The starting design is a 65-residue minibinder that lies against an archaeal acetolactate synthase. Its fourth strand pairs with a target strand, backbone to backbone. On one side of that seam, the binder's helix and the loop before it meet a target helix; on the other, its earlier strands rest against more target strands.

Target: MEVISMVVNDEFGVMQRIMGEFTRRKINVDTIVVGKCEMPGKSRVVLTVSDRKQAEWAVDSLQRLHDIIQVELVDESRQEAYALVGNTFGKARLIGSMEEVEKMLQATNPDRFIRAVSAI

Starting binder: GYKIIIEEDKEYDLAKITIIDDDGNEYIVYLLKGEDYYSLNFDKNIIYSKLIDKVFEAIFELVNF

Predicted complex (target, then binder):
């Protein structure tokens, strides 16, 4: 699984334009994290794509958009997987590599969970 | 046409967004809300659908950052 990180203008229509690049190329996106970042008025968007060639194609395409300030593929050493899990007793956070978090989710089989992948 | 169902769980700041098209196909997106961020998990088929714009319209109503 490949991770793309980008810094984008913080405007409503920007995410729709970004996702349009993936839709037009039939590139599936598994997860997205969007949040404030170190650049005022900008957001960081981190998303995951299963195929490396499709990820490379998406990065090349995104680099040409006016709304994209920065975009790159993120090396595995800069990636971090996260899950928030819950059951009747409370909630917990799982943090680690993508493989480690997946194994913990399978082993614990929580009532509810949400998984995210971020990168810095 | 399409139908959108939103099921919020405020205890965990989670939402399940279900989109149903005219053929009855279901597309599910899970949303985790934070103070300064949000994260999404997609059903892979929704990215190939013209319904992706409806997902982000729904997300805009659910998040404040």
């Amino acid at each position: 699984m490949e991770v793309i990180s980008m810094v984008v203008n913080d405007e409503f229509g920007v995410m729709q334009r970004i996702m349009g690049e993936f839709t037009r190329r039939k590139i599936n996106v598994d997860t997205i994290v969007v949040g404030k970042c170190e650049m005022p008025g900008k957001s960081r968007v981190v998303l995951t794509v299963s195929d490396r060639k499709q990820a490379e194609w998406a990065v090349d395409s995104l680099q040409r958009l006016h709304d994209i300030i920065q975009v790159e593929l993120v090396d595995e050493s800069r990636q971090e997987a996260y899950a928030l899990v819950g059951n009747t007793f409370g909630k917990a956070r799982l943090i680690g590599s993508m493989e480690e978090v997946e194994k913990m989710l399978q082993a614990t089989n929580p009532d509810r969970f949400i998984r995210a992948v971020s990168a810095i | 046409g399409y139908k959108i169902i939103i099921e919020e769980d405020k205890e965990y700041d989670l939402a399940k967004i279900t989109i149903i098209d005219d053929d009855g196909n279901e597309y599910i997106v899970y949303l985790l809300k934070g103070e300064d961020y949000y994260s999404l998990n997609f059903d892979k088929n929704i990215i190939y659908s013209k319904l992706i714009d409806k997902v982000f319209e729904a997300i805009f109503e659910l998040v404040n950052f």

All structures and binding effects here come from computation and are not experimental findings. Each design mutates the parent, meaning the best binder so far, which stays in place unless a mutation improves on it.

## Design 1: F56W

Problem: Could you tell me whether F56W improves this binder's predicted affinity?

Solution: No, predicted affinity is steady. Phe56, in the binder's helix, rests on the target's Met15 and Met19. Tryptophan keeps both and adds Gln16, so there seems to be room for a larger ring, but no clear reward.

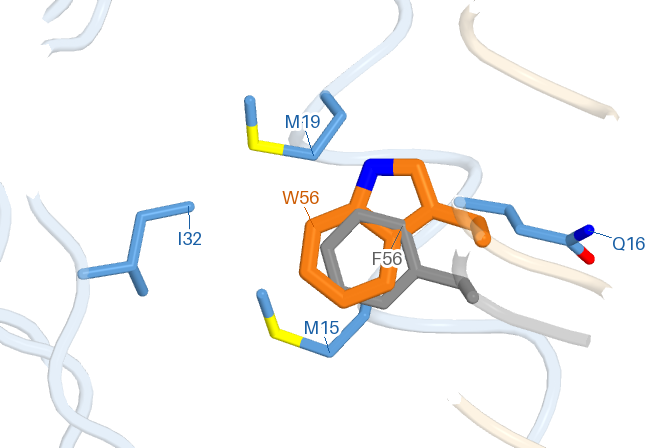
F56W beside Met15, Gln16 and Met19, with the old side chain gray, the new one orange and target residues blue. Each close-up shows one of several predicted models, with close polar atoms joined by dashes; the text counts only contacts that most of the models share.

## Design 2: F42D

Problem: Weaker or stronger: the binder with F42D?

Solution: Weaker, by prediction. Phe42, on the pairing strand, makes a backbone hydrogen bond with the target's Asp30 and lies against Ile32. The mutant has no reliable pose. Aspartate probably gives up hydrophobic contact while bringing a like charge near Asp30.

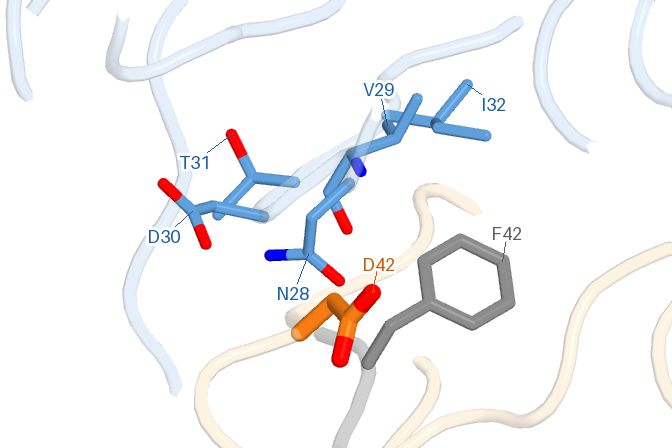
F42D overlaid on the parent's pose, near the target's Asp30 and Ile32.

## Design 3: F56H

Problem: Does F56H reduce the binder's predicted affinity?

Solution: Yes, the model says it does, and it cannot place the mutant with confidence. Histidine is smaller and more polar than phenylalanine or tryptophan, which likely makes it a poor partner for the target's greasy Met15 and Met19.

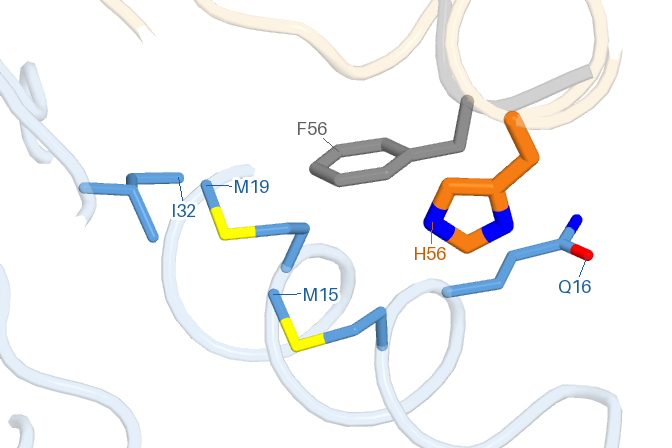
F56H near the target's Met15, Gln16 and Met19.

## Design 4: F65L

Problem: Would you say F65L improves predicted affinity?

Solution: No, it is expected to hold steady. The binder's last residue, Phe65, touches the target's Gly35, whereas leucine finds no lasting contact. That terminal contact appears dispensable.

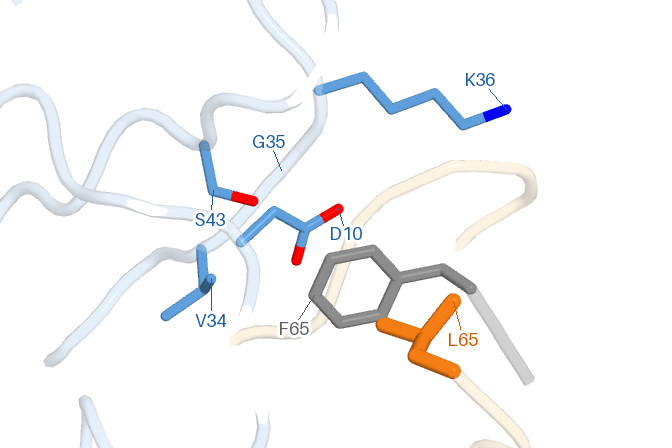
F65L near the target's Val34, Gly35 and Lys36.

## Design 5: F42Y

Problem: Weaker or stronger with F42Y?

Solution: The prediction is weaker, with no dependable pose. Tyrosine adds only a hydroxyl to the ring that lies on the target's Ile32. Taken with aspartate, this suggests a site that dislikes polar groups, though crowding could also matter.

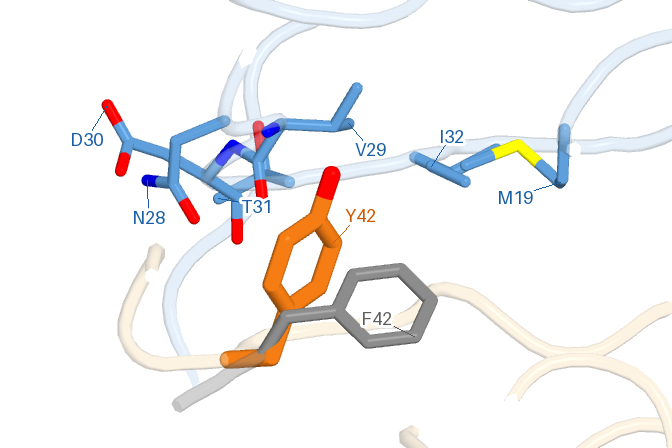
F42Y overlaid on the parent's pose, near the target's Val29, Asp30 and Ile32.

## Design 6: Y38Q

Problem: Does Y38Q lower the computed affinity?

Solution: Yes, computed affinity falls, and the pose becomes uncertain. The binder's Tyr38 pairs its backbone with the target's Val34 and also leans on that residue. Glutamine could make the same backbone bond, so the missing ring is the likelier cause.

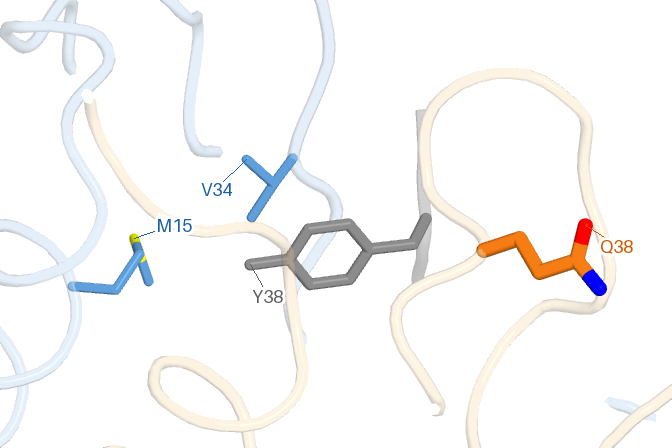
Y38Q overlaid on the parent's pose, near the target's Met15 and Val34.

## Design 7: Y30I

Problem: Can you tell me whether Y30I improves predicted binding?

Solution: No, predicted binding stays level. Tyr30, on the binder's third strand, touches the target's Ile114, and isoleucine does too. A ring seems unnecessary for this hydrophobic contact.

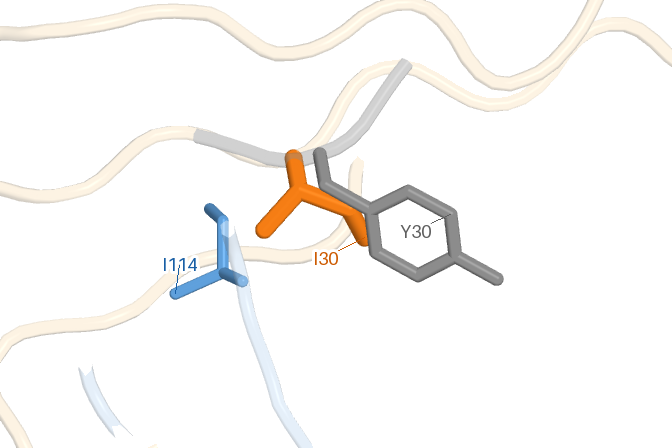
Y30I beside the target's Ile114.

## Design 8: E57L

Problem: Weaker or stronger: the binder carrying E57L?

Solution: Neither, in the model. Glu57, in the binder's helix, only grazes the target's Phe12 and Gln16. Leucine settles against Phe12, a sensible hydrophobic match that brings no clear gain.

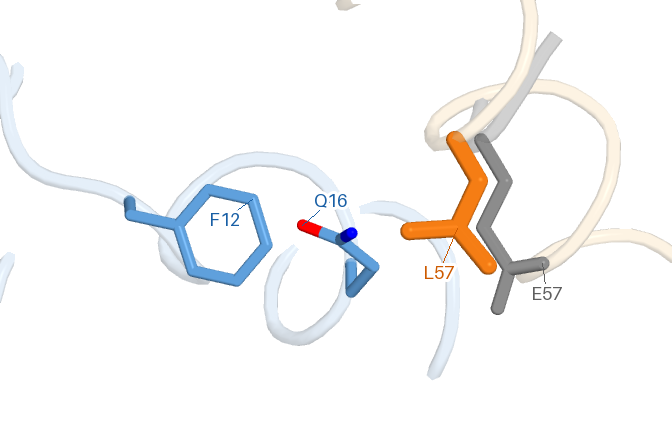
E57L near the target's Phe12 and Gln16.

## Design 9: I47T

Problem: Does I47T reduce predicted affinity?

Solution: No, it raises predicted affinity, and this design becomes the parent. Ile47, in the loop before the binder's helix, contacts the target's Phe22, Asn28 and Val29, and its backbone hydrogen-bonds to Thr23. Threonine keeps Thr23 and Val29, trades the other two for Met19, and hydrogen-bonds to the backbone of Ile27.

A small branched side chain with a hydroxyl plausibly suits this mix of hydrophobic surface and exposed backbone. Elsewhere, the binder's Leu32 reaches the target's Leu84, and its Phe60 reaches Met15.

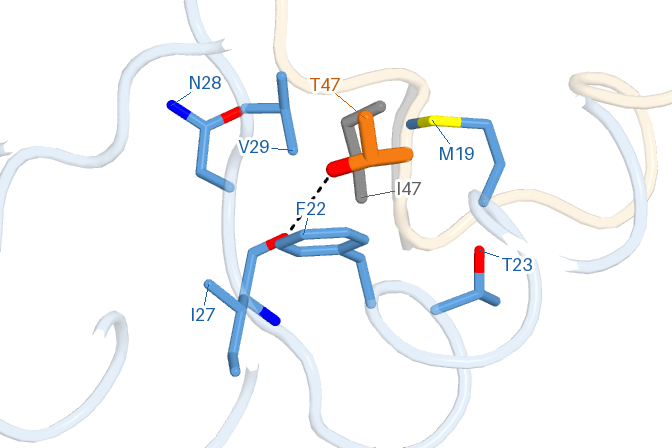
I47T among the target's Met19, Phe22, Thr23, Ile27, Asn28 and Val29.

## Design 10: F56L

Problem: Might F56L improve the modelled affinity?

Solution: No, modelled affinity drops. In this parent, Phe56 covers the target's Met15, Gln16 and Met19, but leucine misses Met15. The binder's Asp53 also loses Gln16, and its Thr47 loses the Ile27 bond. Alongside tryptophan and histidine, this suggests that position 56 needs both size and hydrophobicity.

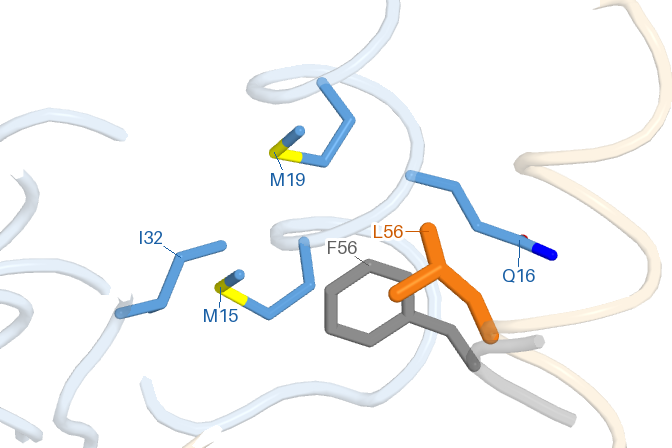
F56L near the target's Met15, Gln16 and Met19.

## Design 11: Y30V

Problem: Is the Y30V binder weaker or stronger?

Solution: Neither, as computed. The binder's Tyr30 now only brushes the target's Ile114, while valine sits against it. Like isoleucine, it suggests that this position is tolerant.

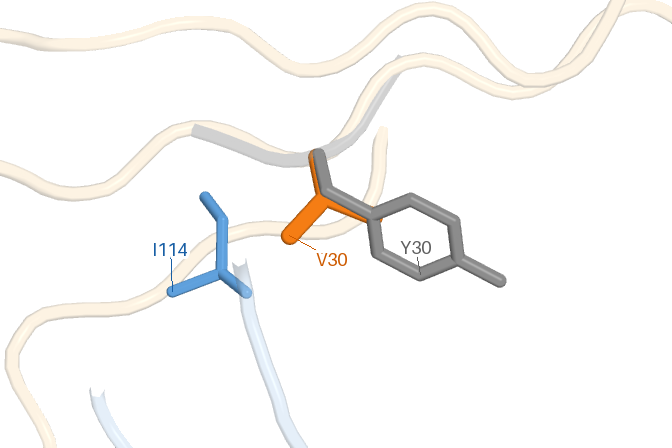
Y30V beside the target's Ile114.

## Design 12: L32F

Problem: Does L32F cut into predicted affinity?

Solution: No, it leaves the prediction about as is. On the binder's third strand, leucine and phenylalanine both contact the target's Leu84 and Ile114, so extra bulk seems to add little. The binder's Thr47 loses its Ile27 bond here without evident cost, a caution against crediting that bond alone for threonine's benefit.

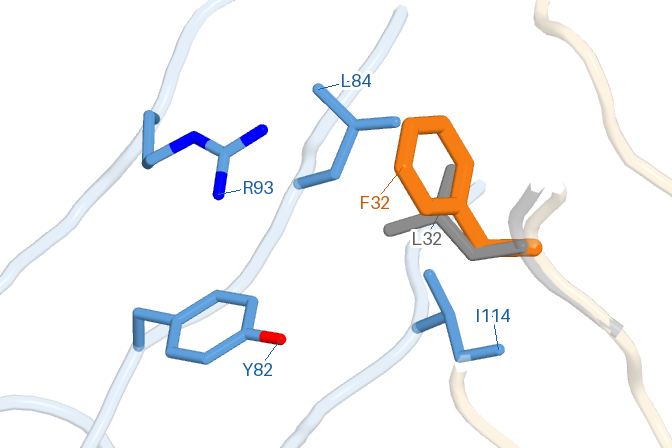
L32F near the target's Tyr82, Leu84, Arg93 and Ile114.

## Design 13: L32E

Problem: Could you tell me whether L32E improves predicted affinity?

Solution: Yes, predicted affinity improves, and L32E joins I47T in the parent. Glutamate keeps leucine's contacts with the target's Leu84 and Ile114, and adds a hydrogen bond to Tyr82 and a salt bridge with Arg93. The binder's Tyr37 and Ser39 also gain hydrogen bonds, to Arg93 and Tyr82 respectively.

Glutamate's carbon stem can apparently serve the hydrophobic patch while its charged tip engages polar neighbors, which neither leucine nor phenylalanine can do.

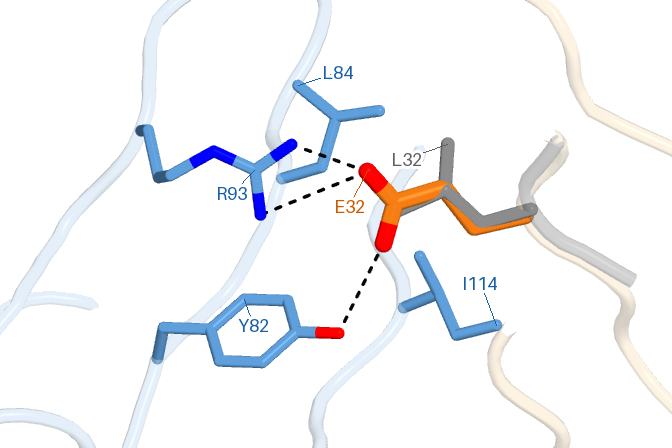
L32E near the target's Tyr82, Leu84, Arg93 and Ile114.

## Design 14: S49E

Problem: Weaker or stronger: the binder with S49E?

Solution: It is predicted to be weaker. Ser49, in the same binder loop as Thr47, skims the target's Thr23. Glutamate also approaches Arg24 but forms no salt bridge. Thr47 loses its backbone bond to Thr23, and the binder's Phe60 shifts from Met15 to Phe12, so the longer side chain may unseat this region.

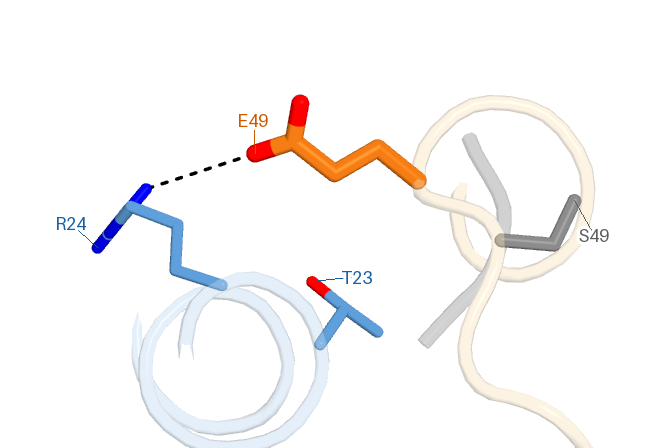
S49E near the target's Thr23 and Arg24, with the parent overlaid on the new pose.

## Design 15: D36E

Problem: Does D36E reduce the expected affinity?

Solution: No, expected affinity is essentially unchanged. In the loop leading into the pairing strand, either acid touches the target's Lys36 and shares a backbone hydrogen bond with it. Side-chain length seems to matter little.

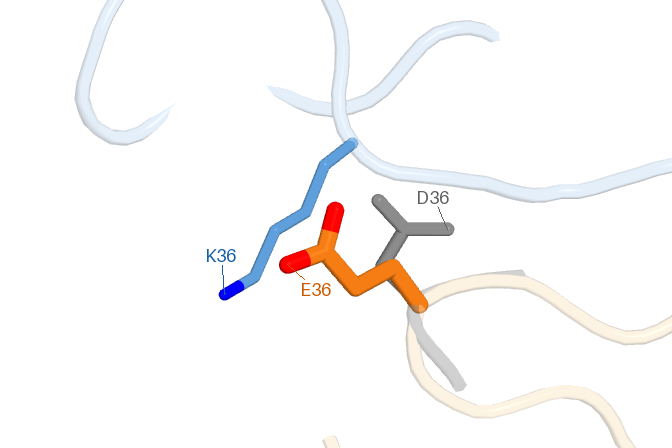
D36E beside the target's Lys36.

## Design 16: L31I

Problem: Would you say L31I improves computed binding?

Solution: No, computed binding is steady. Both side chains, on the binder's third strand, make only glancing contact with the target's Ile114, so little is at stake.

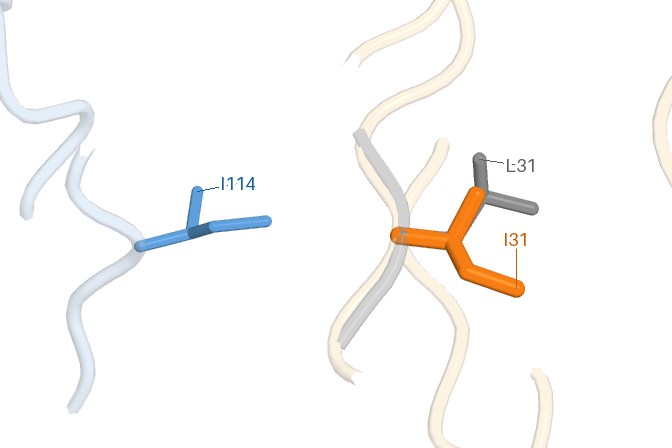
L31I near the target's Ile114.

## Design 17: S39A

Problem: Weaker or stronger with S39A?

Solution: Stronger, by prediction, so the mutation is kept. Ser39, on the binder's pairing strand, touches the target's Val33 and hydrogen-bonds to Tyr82. Alanine gives up that bond and only lightly meets Ile32, Val33, Tyr82, Ile114 and Ala116, while the binder's Leu14 regains Ile114. The contacts do not readily explain the gain, though a methyl may suit this largely hydrophobic spot better than a hydroxyl.

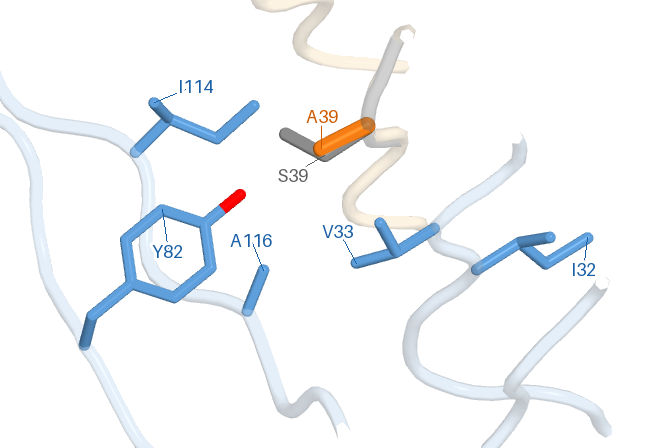
S39A among the target's Ile32, Val33, Tyr82, Ile114 and Ala116.

## What this target wants

The best design is I47T+L32E+S39A. It is predicted to bind far better than the start, with a confidently modelled interface.

Final binder: GYKIIIEEDKEYDLAKITIIDDDGNEYIVYLEKGEDYYALNFDKNITYSKLIDKVFEAIFELVNF

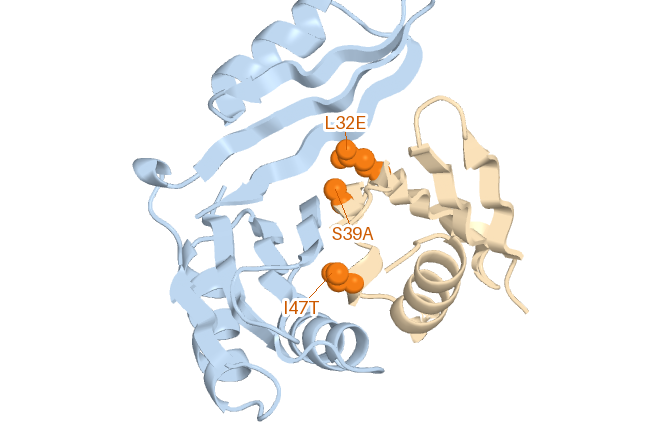
The final complex, with the target pale blue, the binder pale orange and the mutated side chains as orange spheres.

The predictions favor a binder whose residues 36, 38, 40 and 42 pair with the target's backbone at Lys36, Val34, Ile32 and Asp30. Along that seam they prefer tyrosine at 38, alanine at 39 and phenylalanine at 42. Facing the target's helix, they favor a large hydrophobic ring at binder position 56, over Met15 and Met19, and threonine at 47, near Thr23 and Ile27. On the other flank, glutamate at 32 serves the target's Leu84, Ile114, Tyr82 and Arg93 at once.

Binder positions 30, 31, 36, 57 and 65 tolerate the substitutions tried. The predictions argue against polar replacements for Phe42, glutamine at 38, smaller side chains at 56 and glutamate at 49.